User: The target is a DNA-binding MarR family transcriptional regulator from Frondihabitans australicus.

Target sequence: MAVMGPLRDDLGWALRAISIAFQERAGAAVVDIPSGPRGYLVLLAISGDETPSQLQLAQTLGLDKTRMTYLIDDLEAAGLVTRAPDPADRRARLTSLTPDGRRTLAKAKEAITAVEDDLLGGVAEPAREAFRSGLAGVALGVVDSGR

Starting minibinder sequence: ETPQERGVRLFREAGLDAPAFAFLYNAIDAAWDVIEQGDGGRSLEEQLRAAEERLVEEIARKYGLSPAQREVARQVIRDTFRDWEERHERYHQ

In silico complex, binder last:
Amino acid sequence: MAVMGPLRDDLGWALRAISIAFQERAGAAVVDIPSGPRGYLVLLAISGDETPSQLQLAQTLGLDKTRMTYLIDDLEAAGLVTRAPDPADRRARLTSLTPDGRRTLAKAKEAITAVEDDLLGGVAEPAREAFRSGLAGVALGVVDSGR
Amino acid sequence: ETPQERGVRLFREAGLDAPAFAFLYNAIDAAWDVIEQGDGGRSLEEQLRAAEERLVEEIARKYGLSPAQREVARQVIRDTFRDWEERHERYHQ
């Protein structure tokens, strides 16, 4: 289409188009999780072996400290996470998944993967992993430089 | 029932779907981030009222909302802002 000619090469246009589509579809896929996509990302971030601080989570997810506190409170109230004092530092609290949190995360990951696969439909199969890796590298660079 | 759960239910009952709710919820979240940063020329109440008007128009335009669906969207915005405003006050006491 004539409108798409020079526009298709613009990075800002592409990022906006992807972001809007992803937010709608991923949001729909995780609408039952407190705060939707942000709640999902917290569950994902704490699912590994390392327990990030609330500050690290807030910075990575683009939330201030107060908003992160509300989100974790809501996840706990929904039975998806639990908090306990850090044995090594009694002033700190560790957030971990409950059994329900793990089940919810697994279901959400499956649904989010389906959304991602659909969005990447315009990228030929051989290039999809390179695209995912490149985008992740850009995102990590942005987060690190914002420190 | 949380405000988010009520909003999802109200959207479904009004014939709107999860993508429409997710769109609005994300827009509310973004508006709140801006309001929290402040506006030296307007009160909190003025900022919330202006945001509500903009958000209703935005979702109505995007999804072609009927008058009844517009009012459902308005209620979800108000309920969400009220919840977050109350939590903000509680956190700072």

Expert: Every structure here is predicted, and each verdict on binding is computed from the modelled interface rather than measured.

User: The first variant pairs Q4I with Y63W. The binder's Gln4 hydrogen-bonds to the backbone of target Val31, Ile33 and Ser35 and rests on Pro34, while its Tyr63 hydrogen-bonds to target Glu24. What happens?

Expert: Predicted affinity is far lower, and no reliable complex emerges. Isoleucine lacks the amide that grips this loop, and tryptophan lacks tyrosine's hydroxyl, so either could be responsible.

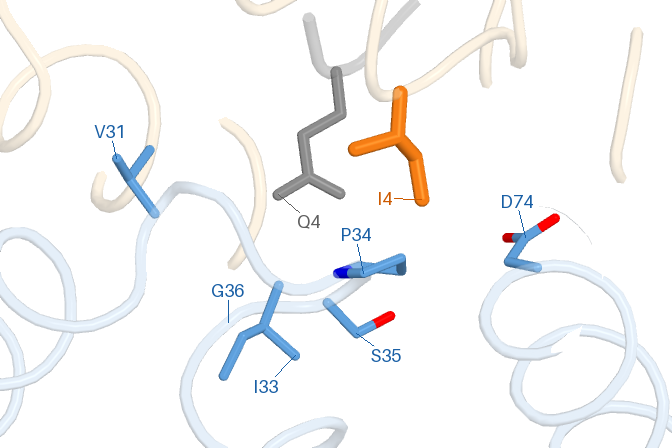
Q4I beside target Val31, Ile33, Pro34 and Ser35, with the old side chain gray, the new one orange and target residues blue. Only one of the repeated predictions is pictured each time, with dashes for its possible hydrogen bonds; the description keeps to bonds found in a majority of the models.

User: What about P19W with Y91L? Binder Pro19 touches target Ala28, and binder Tyr91 lies against target Thr66 and Tyr70.

Expert: This is a much poorer predicted binder, with no dependable placement. Tryptophan may be too large beside Ala28, or leucine may cover less surface than the ring it replaces.

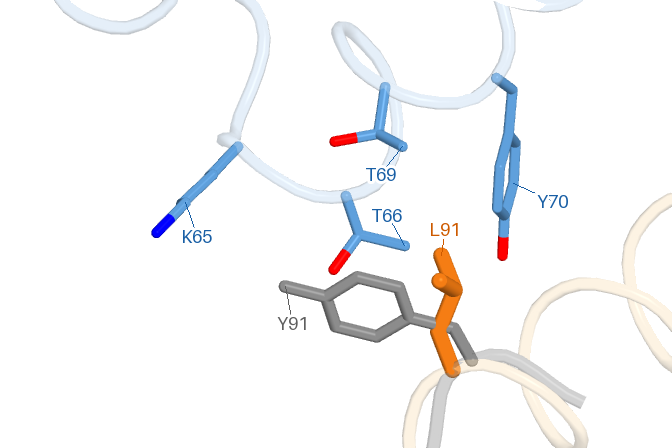
Y91L near target Thr66, Thr69 and Tyr70.

User: And F23Y with K62R? Both binder residues meet target Glu24, Phe23 by packing and Lys62 through a salt bridge.

Expert: The pair is computed to be favorable and becomes the current lead. Tyr23 still touches Glu24 and also reaches target Ile20, while Arg62 preserves the salt bridge. The wider contact plausibly helps, though arginine may contribute too.

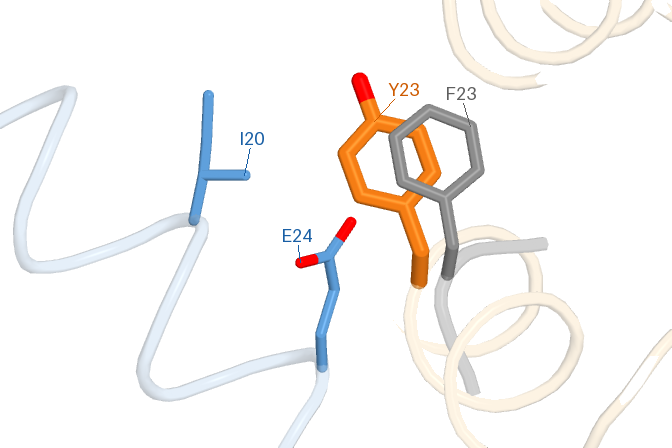
F23Y with target Ile20 and Glu24.

User: Next come F21Y, A22Q and R62H. Binder Phe21 contacts target Val31, Ala22 sits against target Gly27, and Arg62 pairs with target Glu24.

Expert: Predicted affinity falls far below the current lead's, and the pose is uncertain. An alanine facing a glycine suggests a close approach that glutamine could crowd. Histidine, usually uncharged, would probably also give up the salt bridge.

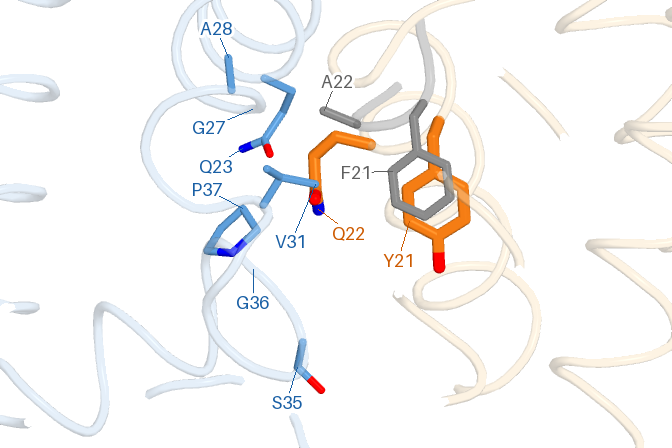
A22Q and F21Y near target Gln23, Gly27, Ala28 and Val31.

User: How do A18L and W32M fare? Binder Ala18 touches target Ala28, and binder Trp32 leans on target Arg67.

Expert: Predicted affinity is essentially unchanged, so neither is kept. Leu18 extends to target Val31, and Met32 maintains the Arg67 contact. Both seem tolerated, unless their effects cancel.

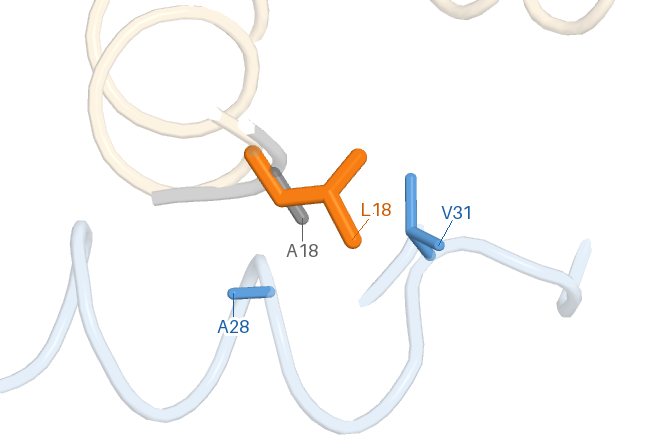
A18L with target Ala28 and Val31.

User: Consider E36A and Y63I. Binder Glu36 lies near the similarly charged target Asp64, and Tyr63 bonds to target Glu24.

Expert: Together they are computed to be unfavorable. Ala36 only grazes Asp64, Ile63 has no lasting contact, and binder Tyr23 loses target Ile20. Any relief from charge repulsion seems outweighed by these losses.

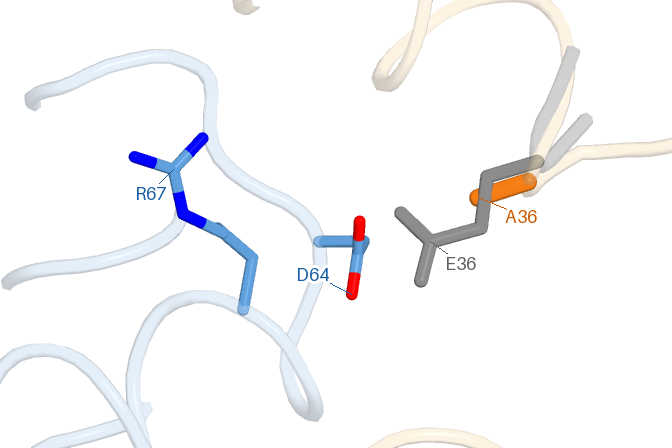
E36A near target Asp64 and Arg67.

User: What of N26H, D29E and W32M? Binder Asn26 hydrogen-bonds to target Gln23, Asp29 forms salt bridges with target Arg38 and Arg67, and Trp32 touches Arg67.

Expert: This is a better predicted binder, and all three mutations enter the current lead. His26 retains the Gln23 bond and Met32 the Arg67 contact. Glu29 pairs with Arg38 alone, while binder Glu36 picks up a salt bridge to Arg67 and binder His88 meets target Thr66. The gain may come from this rearrangement, but no single mutation can be credited.

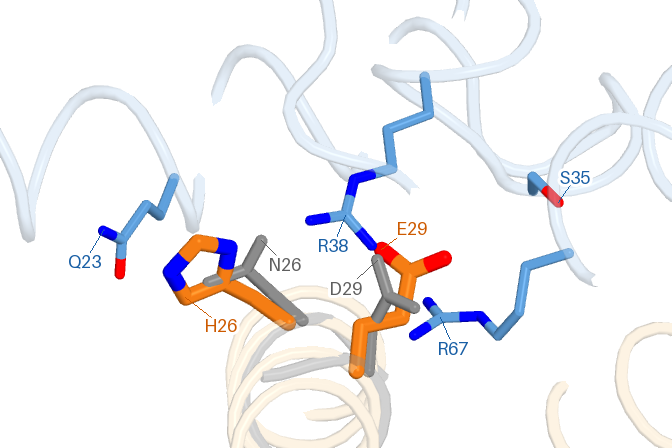
D29E and N26H with target Gln23, Ser35, Arg38 and Arg67.

User: Now A22L, Y23S and R87F. Binder Ala22 touches target Glu24 and Gly27, and Tyr23 covers target Ile20 and Glu24. Binder Arg87 rests on target Tyr70 and pairs with Asp74.

Expert: The set is computed to be strongly unfavorable and yields no trustworthy pose. Leucine may crowd Gly27, serine removes an aromatic surface, and phenylalanine cannot form a salt bridge.

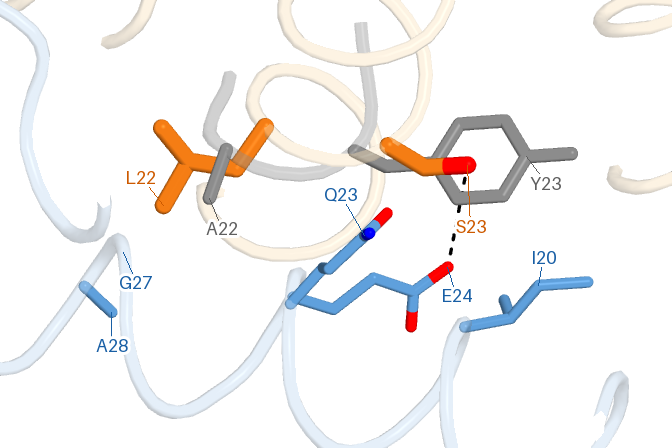
A22L and Y23S near target Ile20, Glu24 and Gly27.

User: What follows from P19K, M32F and E36D? Binder Pro19 contacts target Glu24 and Ala28. Met32 touches target Arg67, and Glu36 pairs with that arginine while lying near Asp64.

Expert: Predicted affinity is lower. Lys19 leaves Ala28 and approaches the positive target Arg25, Phe32 hardly reaches Arg67, and Asp36 loses the salt bridge yet stays near Asp64. Binder His88 also leaves target Thr66. Like charges and a looser hold on Arg67 probably both cost something.

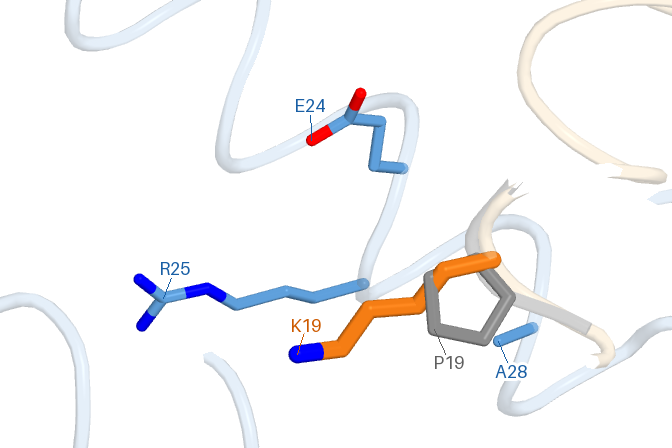
P19K with target Glu24, Arg25 and Ala28.

User: And D33E with H88Q? Binder Asp33 bridges target Arg38 and Arg67, and His88 lies against target Thr66 and Tyr70.

Expert: The result is a poorer predicted binder. Glu33 pairs only with Arg38, and Gln88 trades its packing for hydrogen bonds to Tyr70. The shorter aspartate may be better placed to serve both arginines.

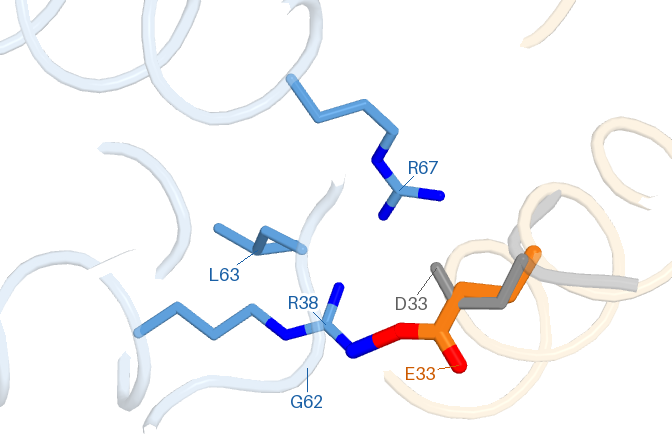
D33E with target Arg38 and Arg67.

User: Take A22Y, E29W and R87M. Binder Ala22 faces target Glu24 and Gly27, Glu29 pairs with target Arg38, and Arg87 engages target Tyr70 and Asp74.

Expert: Predicted affinity drops sharply, leaving no credible docking arrangement. The variant removes the charges facing Arg38 and Asp74 and puts a ring where space looks tight, any of which might suffice.

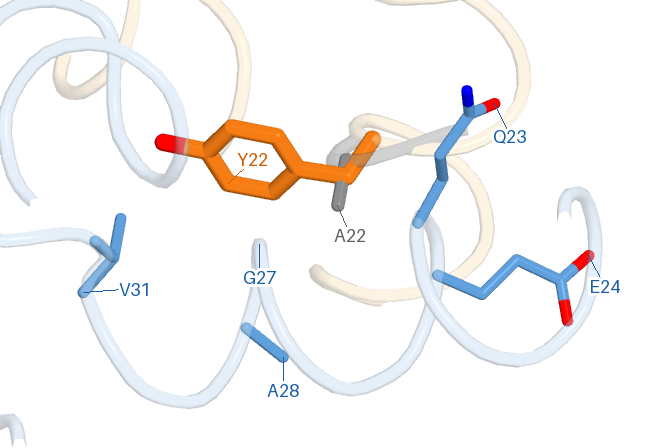
A22Y near target Glu24, Gly27 and Ala28.

User: How about F21Y, M32L and Y63M? On the binder, Phe21 touches target Val31, Met32 touches target Arg67, and Tyr63 bonds to target Glu24.

Expert: It is a far poorer predicted binder. Tyr21 still meets Val31, but Leu32 and Met63 only brush their partners. Losing the Glu24 hydrogen bond and the Arg67 packing likely matters, though a hydroxyl near nonpolar Val31 could also hurt.

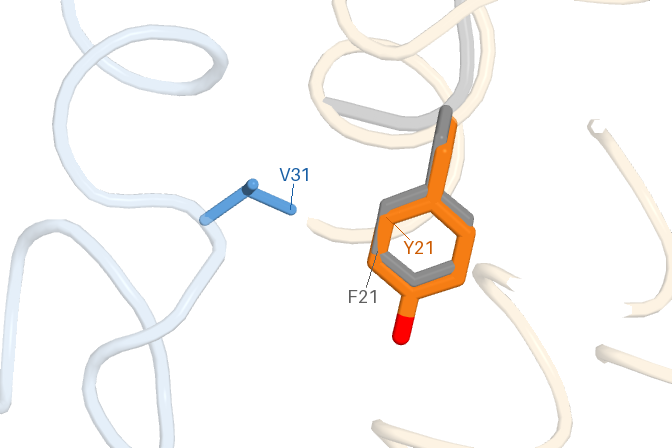
F21Y with target Val31.

User: What do E29Q and Y91F do? Binder Glu29 forms a salt bridge with target Arg38, and Tyr91 now contacts target Thr66 and Thr69.

Expert: They are computed to be unfavorable. Gln29 stays against Arg38 and makes a backbone hydrogen bond with target Arg67, but the salt bridge is gone. Phe91 keeps only Thr66. Since glutamine is close to glutamate in shape, charge is a likely factor.

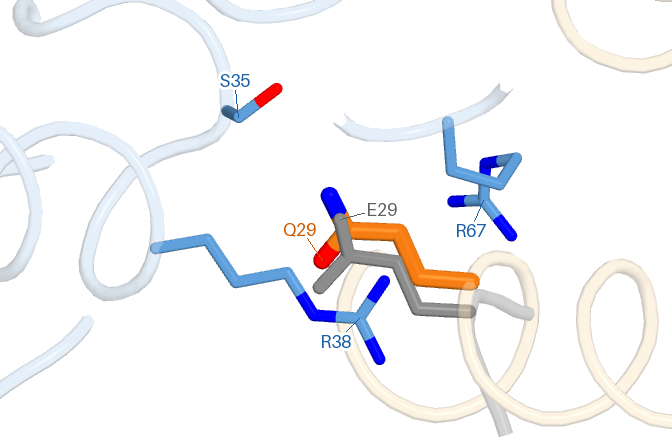
E29Q with target Ser35, Arg38 and Arg67.

User: Then P19D, E29R and H92L? Binder Pro19 touches target Glu24 and Ala28, Glu29 pairs with target Arg38, and His92 hydrogen-bonds to target Thr66.

Expert: Predicted affinity is much lower, and the complex cannot be modelled with confidence. Repulsion is a reasonable guess, with aspartate near Glu24 and arginine near Arg38. Leucine also cannot replace histidine's hydrogen bond.

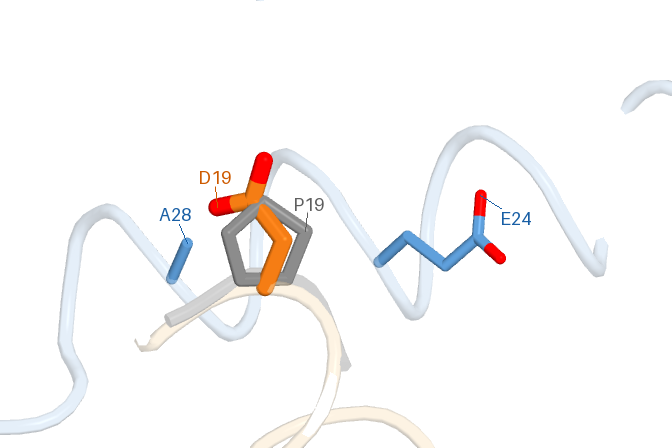
P19D near target Glu24 and Ala28, with the variant laid onto the earlier design's pose.

User: What about E36V with W84F? Binder Glu36 pairs with target Arg67 but sits near Asp64, and Trp84 only skims target Arg67 and Tyr70.

Expert: Predicted affinity is higher, and both mutations join the current lead. Val36 nestles against target Asp64, Thr66 and Arg67, and Phe84 settles on Tyr70. Binder Glu29 gains hydrogen bonds with target Ser35 and Arg67, the latter through backbone, although His88 leaves Thr66. Closer packing without the acid beside Asp64 apparently outweighs the lost salt bridge.

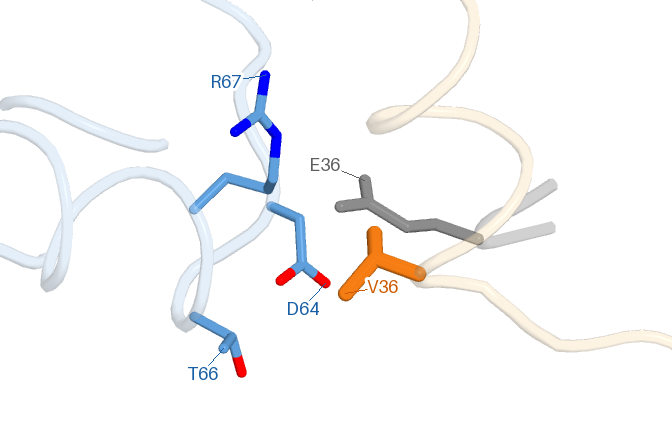
E36V with target Asp64, Thr66 and Arg67.

User: Next are A18V, D33P and V36A. Binder Ala18 touches target Ala28, Asp33 bridges target Arg38 and Arg67, and Val36 contacts target Asp64, Thr66 and Arg67.

Expert: This combination is computed to be highly unfavorable. Val18 adds target Val31, but neither Pro33 nor Ala36 holds a steady contact. Binder Tyr25 also loses its packing with target Ser35, as does Glu29 with Arg38. Proline removes the acid and probably distorts the binder's second helix.

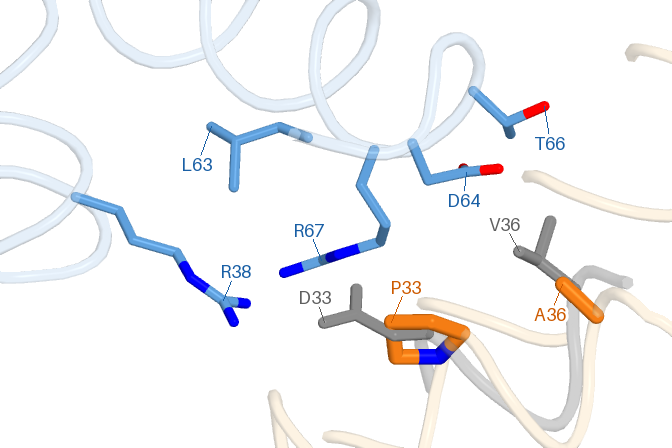
V36A and D33P near target Arg38, Asp64, Thr66 and Arg67.

User: And A18F, E29D and V36N? Binder Ala18 meets target Ala28, Glu29 engages target Ser35, Arg38 and Arg67, and Val36 lies against target Asp64, Thr66 and Arg67.

Expert: The variant is a much poorer predicted binder. Phe18 reaches target Val31, Asp29 pairs with both arginines, and Asn36 hydrogen-bonds to Asp64. However, position 36 loses Thr66, and both position 29 and binder Tyr25 lose Ser35. That lost packing may matter, but the contacts do not fully explain so large a drop.

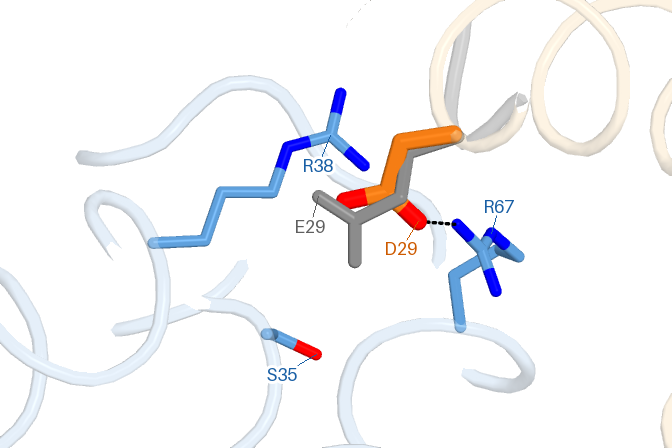
E29D with target Ser35, Arg38 and Arg67.

User: How does Y25R with E29K turn out? Binder Tyr25 rests on target Ser35, and Glu29 engages target Ser35, Arg38 and Arg67.

Expert: Predicted affinity is far lower, with no convincing pose. Both mutations bring positive charge toward the target's arginines, which likely repel it.

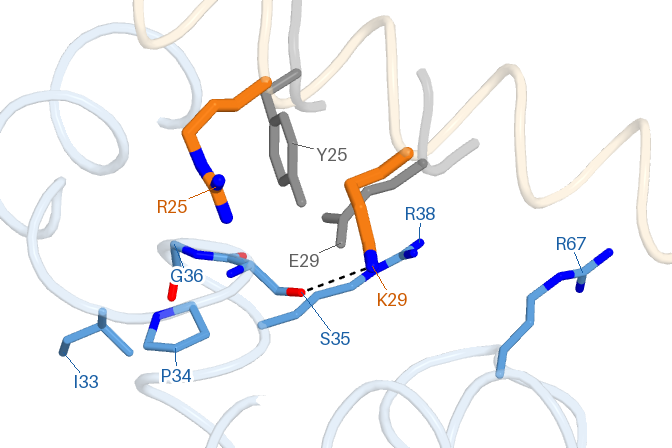
E29K and Y25R near target Ser35, Arg38 and Arg67.

User: What about Y63H and H88Y? Binder Tyr63 bonds to target Glu24, and His88 makes a backbone hydrogen bond with target Tyr70.

Expert: The pair is computed to be unfavorable. Both bonds survive, but binder Tyr23 loses target Ile20, as it does in the Y63I variant. Tyr63 may help position Tyr23, although H88Y could share the blame.

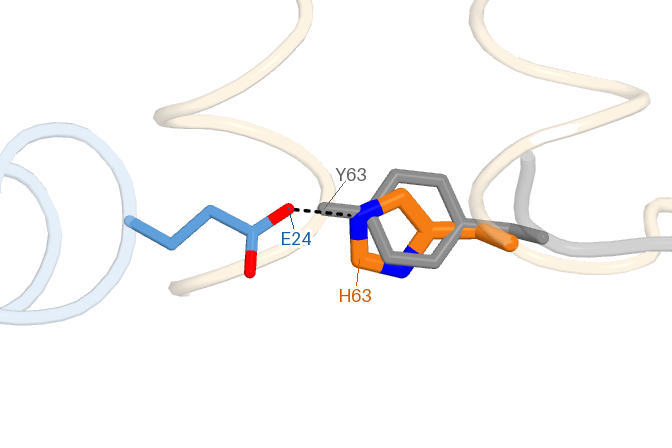
Y63H with target Glu24.

User: Which design comes out best overall?

Expert: The current lead, carrying F23Y, N26H, D29E, W32M, K62R, E36V and W84F. It is a far better predicted binder than the start, and its interface is modelled with confidence.

Final sequence: ETPQERGVRLFREAGLDAPAFAYLYHAIEAAMDVIVQGDGGRSLEEQLRAAEERLVEEIARRYGLSPAQREVARQVIRDTFRDFEERHERYHQ

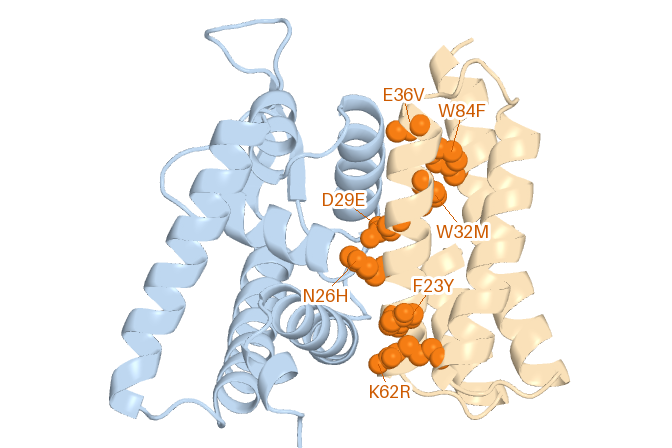
The final complex, with the target pale blue, the binder pale orange and side chains that differ from the start as orange spheres.

User: What does this target want from a binder?

Expert: The mutations all come in groups, so single-position preferences are inferences. The predictions favor acids facing target Arg38 and Arg67, specifically binder Glu29, which also reaches target Ser35, and Asp33, which spans both arginines. Beside them, they favor Met32 against Arg67 and a compact, nonpolar Val36 against Asp64 and Thr66.

Along the target helix bearing Ile20, Gln23, Glu24 and Gly27, they favor an aromatic Tyr23, a hydrogen-bonding His26 and a small Ala22, with Arg62 and Tyr63 holding Glu24. At the edges, binder Gln4 bonds to the target's loop backbone, Phe21 covers Val31, Phe84 meets Tyr70, and Arg87 pairs with Asp74.

The predictions disfavor variants that neutralize or reverse the charge at binder position 29, enlarge Ala22, put proline at 33, or replace Pro19, Tyr63 or Arg87. Extra bulk at position 18 adds contact without any evident predicted benefit.